User: The target is the glycine cleavage system H protein from Rozella allomycis, and the binder is an antibody Fv.

Target sequence: MWMNRFYQLNDIRNMRTIGRYLSTMLYTREHEWLQMLENNEAKIGITSYAQKALGDVVYVEIYSGKTVKQKESIGAVESVKAASDIYSPADGTIIEVNEKVVESPKLINDSPENEGWLCKLKVDPNFDSKMLMNEADYAKYCKGAKE

Starting design: VH: EVQLQQSGPELVQPGASVKISCKTSGYSLTDDVIHWVKQSHGKSLEWIGGIDTKDDETSYKQSFKDKATLTVDKSSSTAYMELNSLTSEDSAVYYCATEKPEYWGQGTLVTVSA VL: DILLTQSPAILSVSPGERVSFSCRASQSVLDYLHWFQQRINGSPRLLIEYASRSASGIPSRFSGSGSGTDFTLTINSVESEDIADYYCQQIFVLPLTFGSGTKLEIK

This is the structural model for those sequences.
Amino acid sequence: MWMNRFYQLNDIRNMRTIGRYLSTMLYTREHEWLQMLENNEAKIGITSYAQKALGDVVYVEIYSGKTVKQKESIGAVESVKAASDIYSPADGTIIEVNEKVVESPKLINDSPENEGWLCKLKVDPNFDSKMLMNEADYAKYCKGAKE
Amino acid sequence: EVQLQQSGPELVQPGASVKISCKTSGYSLTDDVIHWVKQSHGKSLEWIGGIDTKDDETSYKQSFKDKATLTVDKSSSTAYMELNSLTSEDSAVYYCATEKPEYWGQGTLVTVSA
Amino acid sequence: DILLTQSPAILSVSPGERVSFSCRASQSVLDYLHWFQQRINGSPRLLIEYASRSASGIPSRFSGSGSGTDFTLTINSVESEDIADYYCQQIFVLPLTFGSGTKLEIK
């Protein structure tokens, strides 16, 4: 049975574990998400909105070990119909790549905001968080883009 | 009006277990997170863990993973926390609370006799 | 775990005075910090959410400010009913943590 991908705030909650749901989630206007963890670490991925727009993902490349500033490229995702650069939500260094996604890129489509995380970043805690949206603001942003 | 009503005080011996109930009313306990919090006498509040009532998934502070078990009975709108292998260090008031947390139960005093 | 340090442990003020409570985090929590009041024998009561937003039904004399690591709760004119313990909580990352608390006494 194929599961629908969600496009609404309630659907986002339904696709997460409690640990991820309770963690702080921040979003870019380019549809990346940042999940904050202890020790100034964070996970990065793309939203359900982004994976729907891309379609079936077939290839992922993440620049392991790269130090980035906010909005710098951390890698790319390719679908059957498009390729898109993925930009860092924050300043930091890529310390881990999700090997499950590299081995099975479809995980990004099936679980974009949970199992389909792309990489971990060691975050510079002084990055400018004002450019990022909380979950409520991101939902409004996506709703406004459709209207 | 949202209310969380906890079970009454417990006086127990070391090594026993206790199960605290938290009955909710004034909203549906089908799409929420219930937090549990410990407050030892004269001390600050300590987060124990939470349970997502939608899928019964739990998250625990590491020090409580082998101490506490969180469950939910949606049919009775009641969340539960069981504490096992009680010692005097477990004597405290225990609270349940909603997701933010904006609504709190009245607290349940657990006293483990010396 | 993110340590929240509240100071001082005890504040003693006269009715009508302005009082400020300090909470300092061991790392940035952005504005993901709540303030609670706990009266004797009572449950915690949410006062301020997300550093500066007043919770529903909270008197306007309570306000919050700060971001990152340094946060302040202010009562601009203390009333006798404000005798309580005050706690900050970070909701930025798991495990959720609370500050050590500040006791407010009214003389």

How does this design sit?

Reply: All structures and binding effects here are computed estimates, untested by experiment. H: and L: mark the binder's heavy and light chains, each numbered sequentially; unprefixed residues are the target's.

H:Val33 lies against Ile18, Tyr21 and Leu22, while H:Asp31 and H:Asp52 form salt bridges with Arg13. CDR-L3 spans Leu22, Thr24, Met36 and Leu37, and CDR-L1 reaches Thr24, Asn40 and Ser129.

User: The first round combines H:Gly50→Tyr in CDR-H2 with L:Phe92→Met in CDR-L3. The glycine grazes Ile18; the phenylalanine contacts Thr24 and Met36 and hydrogen-bonds to Thr24 through its backbone. Is this an improvement?

Reply: No, it's a predicted step backward, with no reliable pose. Tyrosine may not fit where glycine sits, but either swap could be responsible.

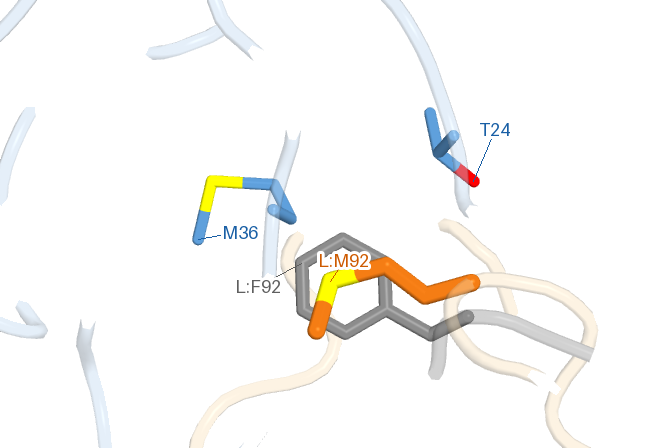
L:Phe92→Met beside Thr24 and Met36, with the old side chain gray, the new one orange and target residues blue. Dashes in these pictures mark polar contacts in a single prediction; the text follows the consensus of the predictions, so the two can differ.

User: What happens to binding with H:Asp32→Trp and L:Phe92→Leu? That CDR-H1 aspartate has no steady target contact, and the phenylalanine again starts on Thr24 and Met36.

Reply: It is predicted to go up, so this becomes the working design. L:Leu92 keeps both neighbors but loses the hydrogen bonds, and H:Trp32 makes no lasting contact. The pose shifts: L:Gln27 gains a hydrogen bond to the Leu37 backbone and L:Tyr32 reaches Leu26, while some heavy-chain packing on Ile18, Tyr21 and Leu22 disappears. Smaller leucine may let the light chain settle differently, though tryptophan could contribute indirectly.

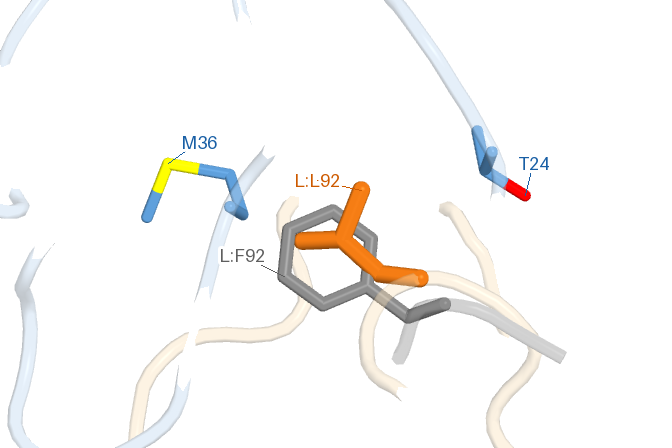
L:Phe92→Leu beside Thr24 and Met36.

User: In CDR-L1, L:Leu30 rests on Phe127 and Ser129, and L:Tyr32 on Thr24 and Leu26. Would L:Leu30→Ile with L:Tyr32→Phe be worth keeping?

Reply: No, predicted binding declines sharply, and the model finds no convincing placement. Both swaps look mild, but isoleucine branches nearer the backbone and phenylalanine lacks the hydroxyl. Either might disturb a close fit.

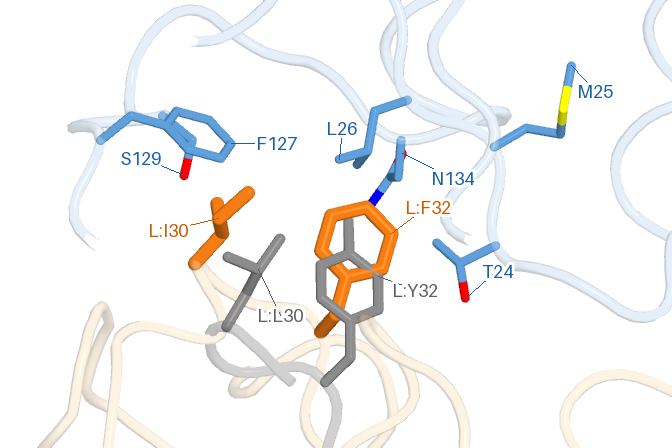
L:Leu30→Ile and L:Tyr32→Phe near Thr24, Leu26, Phe127 and Ser129.

User: Does L:Leu30→Phe with L:Val93→Leu improve on the working design? The leucine touches Phe127 and Ser129; the CDR-L3 valine lies along Met36, Leu37 and Glu38.

Reply: No, it's a large step backward in the prediction, and the pose becomes uncertain. Both side chains grow, so crowding at either site is plausible.

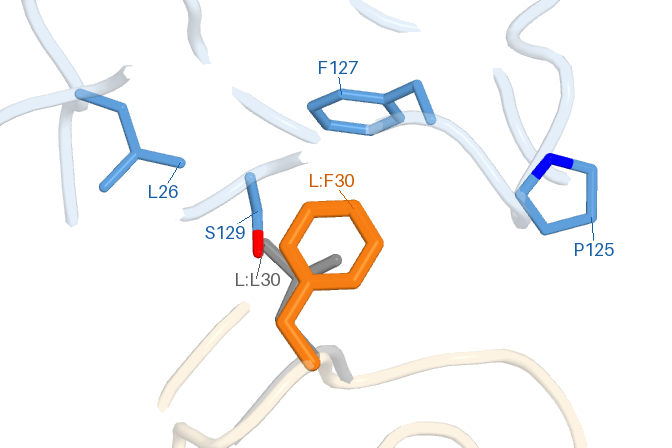
L:Leu30→Phe laid onto the earlier pose, near Leu26, Pro125, Phe127 and Ser129.

User: What about H:Gly50→Asp with L:Tyr32→Val? The glycine now just brushes Leu22, and the tyrosine covers Thr24 and Leu26.

Reply: Predicted binding drops steeply, with no dependable pose. Aspartate would bring charge near a hydrophobic residue, and valine lacks the ring's reach. Either or both could hurt.

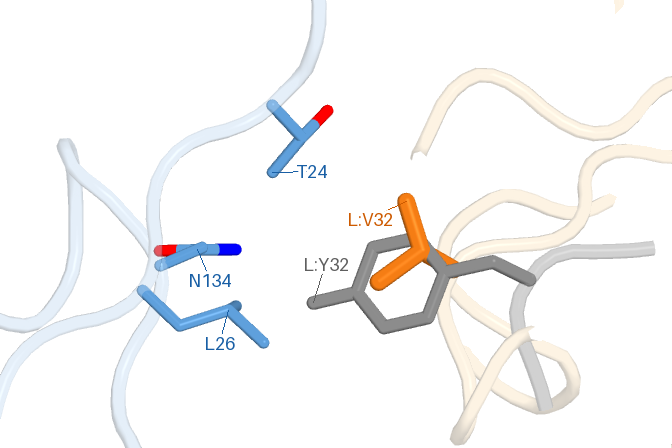
L:Tyr32→Val near Thr24, Leu26 and Asn134.

User: H:Ser59 in CDR-H2 contacts Leu22, and L:Leu30 still meets Phe127 and Ser129. Would H:Ser59→Arg with L:Leu30→Pro be worth adopting?

Reply: No, binding is expected to decline greatly, and no clear pose emerges. Arginine adds bulk and charge beside Leu22, while proline constrains the CDR-L1 backbone. Their effects can't be separated here.

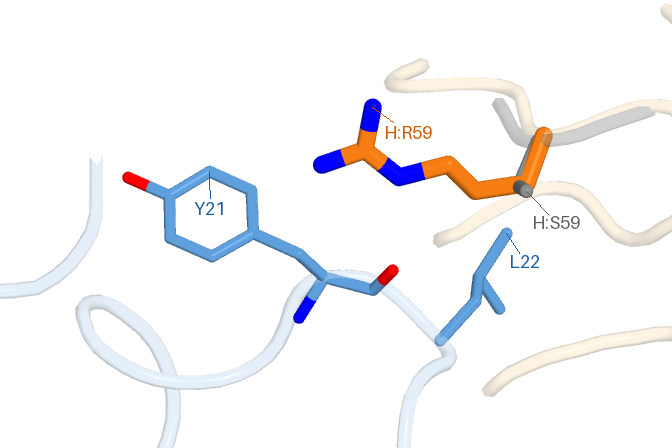
H:Ser59→Arg laid onto the earlier pose, beside Tyr21 and Leu22.

User: Is H:Ser59→Gln with L:Leu94→Met an improvement? The serine touches Leu22, and the CDR-L3 leucine touches Leu22 and Ser23.

Reply: Yes, a predicted improvement, and both swaps join the working design. H:Gln59 stays against Leu22, L:Met94 only skims it, and H:Val33 regains Tyr21. Flexible, uncharged side chains may accommodate Leu22 better, but the contacts don't clearly explain the gain or credit either swap.

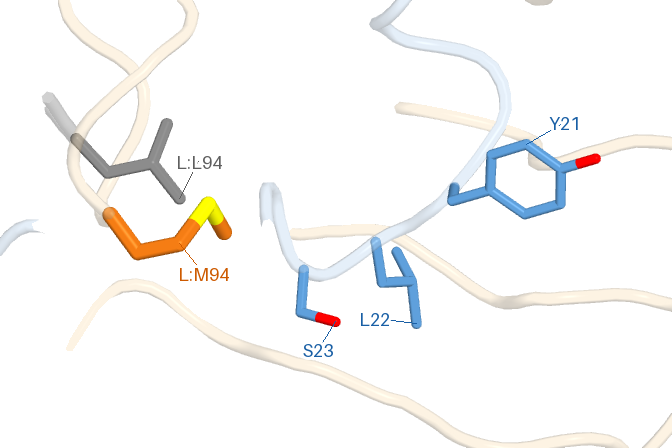
L:Leu94→Met near Tyr21, Leu22 and Ser23.

User: What does L:Leu30→Gln alone do to binding? The leucine now rests on Ser129.

Reply: Predicted binding falls a long way, and the binder has no settled position. Here the loss belongs to one swap. Since the variants with isoleucine, phenylalanine and proline also fare badly, albeit alongside other swaps, the site may need leucine's shape as well as its hydrophobicity.

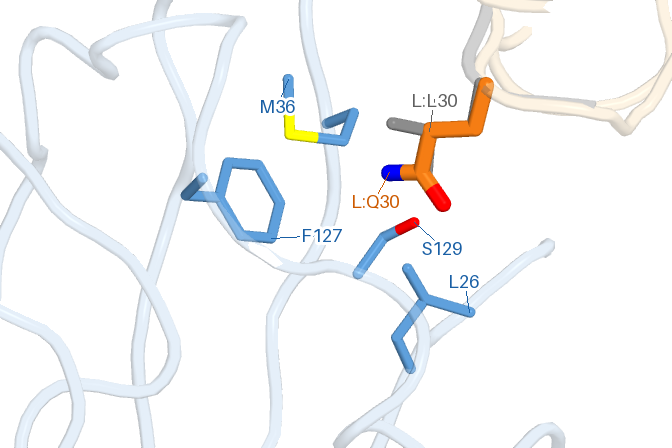
L:Leu30→Gln laid onto the earlier pose, near Leu26, Met36, Phe127 and Ser129.

User: Would L:Val93→Leu by itself be worth keeping? The valine still contacts Met36, Leu37 and Glu38.

Reply: No, modeled binding declines severely, without a trustworthy pose. This swap could therefore account for the earlier loss when paired with L:Leu30→Phe. Compact valine probably fits against the target's strand in a way longer leucine cannot.

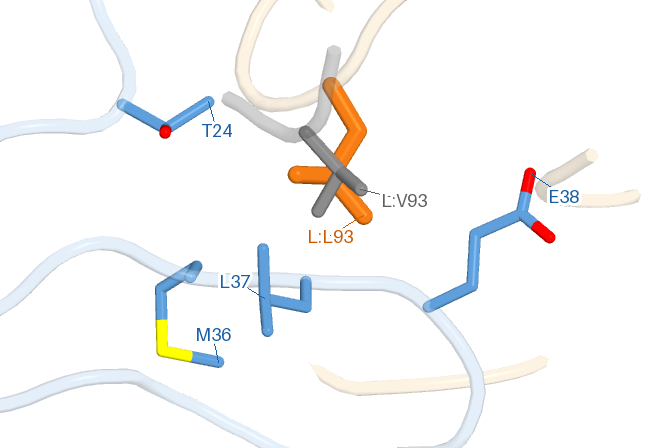
L:Val93→Leu near Thr24, Met36, Leu37 and Glu38.

User: H:Trp32→Asp and L:Leu92→Phe restore two starting residues. The tryptophan has no steady contact, and the leucine sits on Thr24 and Met36. Is that an improvement?

Reply: No, it's a major predicted setback, leaving the pose unresolved. The starting design does have a pose with these residues, so their effect seems to depend on the later swaps around Leu22. Which reversal matters more is unknown.

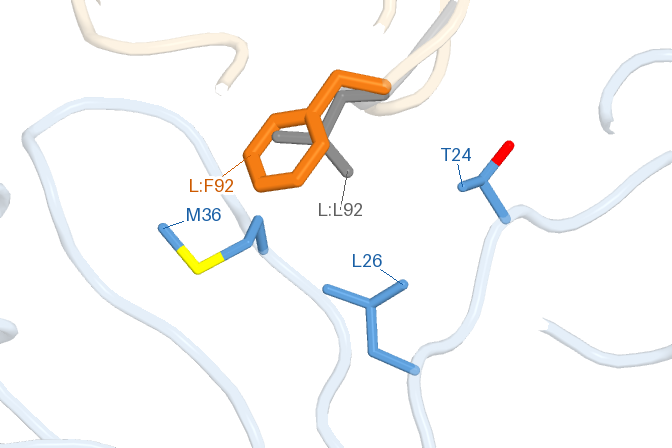
L:Leu92→Phe laid onto the earlier pose, near Thr24, Leu26 and Met36.

User: What happens with H:Glu99→Asp and L:Tyr32→Thr? The CDR-H3 glutamate currently makes no stable contact, while the tyrosine lies on Thr24 and Leu26.

Reply: Binding is predicted to go down. The pose moves, H:Asp99 meets Tyr21, and salt bridges form from H:Asp31 to Arg16 and from H:Asp52 to Arg20. L:Thr32, however, holds no steady contact. The new charge pairs may not make up for the lost ring packing, though neither swap is isolated.

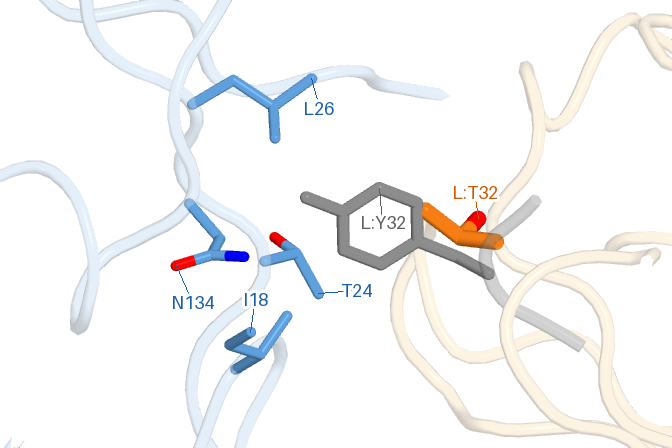
L:Tyr32→Thr near Ile18, Thr24, Leu26 and Asn134.

User: Would H:Lys100→Arg with L:Tyr32→Phe be worth adopting? The CDR-H3 lysine has no consistent target partner, and the tyrosine has Thr24 and Leu26.

Reply: No, predicted binding declines. L:Phe32 preserves both contacts, but H:Arg100 comes close to the likewise positive Arg20. Repulsion is a plausible cause, though the missing hydroxyl may matter too. The pose survives with phenylalanine here, which hints that isoleucine was the bigger problem in their earlier pairing.

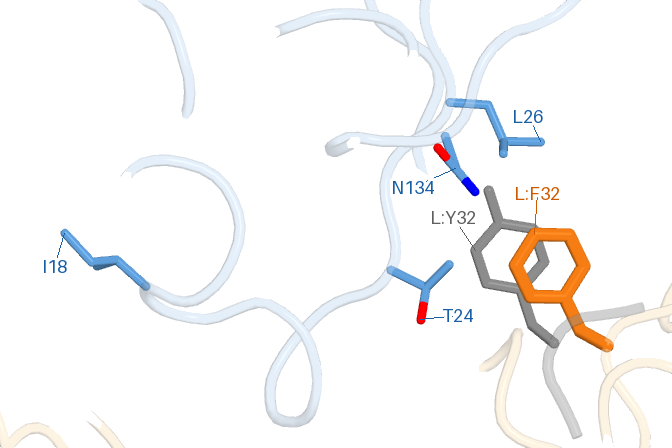
L:Tyr32→Phe near Ile18, Thr24, Leu26 and Asn134.

User: H:Ile51 in CDR-H2 makes only glancing contact with Leu22. Does H:Ile51→Trp improve on the working design?

Reply: Yes, the prediction improves, and the swap is carried forward. Tryptophan itself hardly touches Leu22, but the pose shifts. H:Thr53 gains hydrogen bonds to the Arg20 backbone and H:Lys54 settles against Gly19, while H:Val33 loses Tyr21. The bulky ring probably acts indirectly, repositioning CDR-H2 against the target loop.

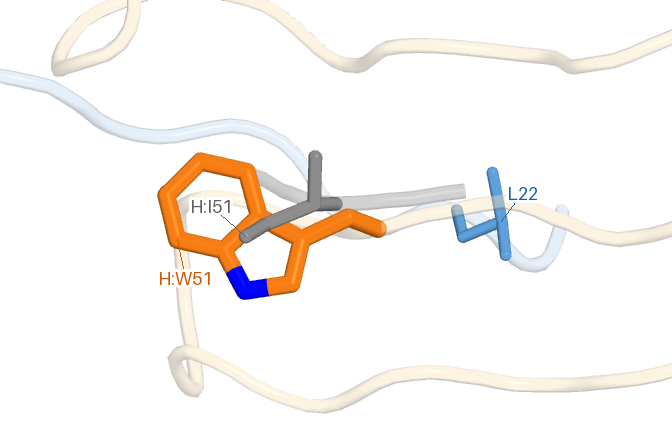
H:Ile51→Trp beside Leu22.

User: What happens to binding with L:Leu92→His, where the leucine contacts Thr24 and Met36?

Reply: It is expected to fall sharply, and no credible pose remains. Histidine's polar ring may be a poor partner for Met36 and the methyl group of Thr24.

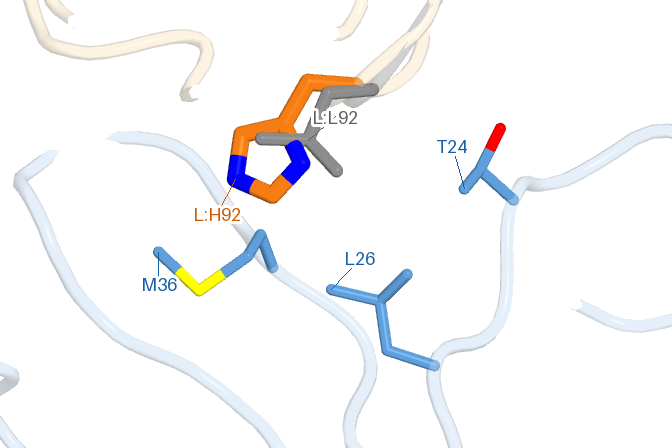
L:Leu92→His laid onto the earlier pose, near Thr24, Leu26 and Met36.

User: Which design comes out best overall?

Reply: The one carrying H:Asp32→Trp, H:Ile51→Trp, H:Ser59→Gln, L:Phe92→Leu and L:Leu94→Met. It is predicted to bind far better than the start, with a confidently modeled interface.

Final design: VH: EVQLQQSGPELVQPGASVKISCKTSGYSLTDWVIHWVKQSHGKSLEWIGGWDTKDDETQYKQSFKDKATLTVDKSSSTAYMELNSLTSEDSAVYYCATEKPEYWGQGTLVTVSA VL: DILLTQSPAILSVSPGERVSFSCRASQSVLDYLHWFQQRINGSPRLLIEYASRSASGIPSRFSGSGSGTDFTLTINSVESEDIADYYCQQILVMPLTFGSGTKLEIK

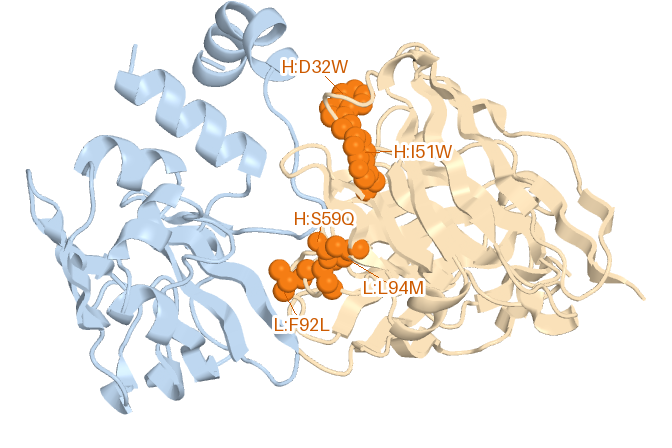
The whole final complex, with the target pale blue, the binder pale orange and side chains that differ from the start as orange spheres.

User: So what does this target want from a binder?

Reply: The predictions favor a close fit along Gly19 to Thr24. Leu22 is surrounded by H:Val33, H:Trp47, H:Asp52, H:Gln59 and L:Met94, largely uncharged packing partners. Arg20 offers backbone hydrogen bonds to H:Thr53 and H:Lys54 and a salt bridge to H:Glu99, while H:Lys54 also pairs with Glu135. Tryptophan at H:51 appears to support this arrangement, and tryptophan at H:32 is favored together with L:Leu92.

On the light chain, they favor specific shapes: leucine at L:30 against Phe127 and Ser129, tyrosine at L:32 over Thr24 and Leu26, leucine at L:92 on Thr24 and Met36, and compact valine at L:93 along Met36 to Glu38. The polar L:Gln27 hydrogen-bonds to the backbone of Leu37, Asn39 and Asn40.

The clearest things to avoid are glutamine at L:30, histidine at L:92 and leucine at L:93. On weaker evidence from paired swaps, the predictions also disfavor replacing H:Gly50, shrinking L:Tyr32, and putting arginine at H:59 beside Leu22 or at H:100 near Arg20.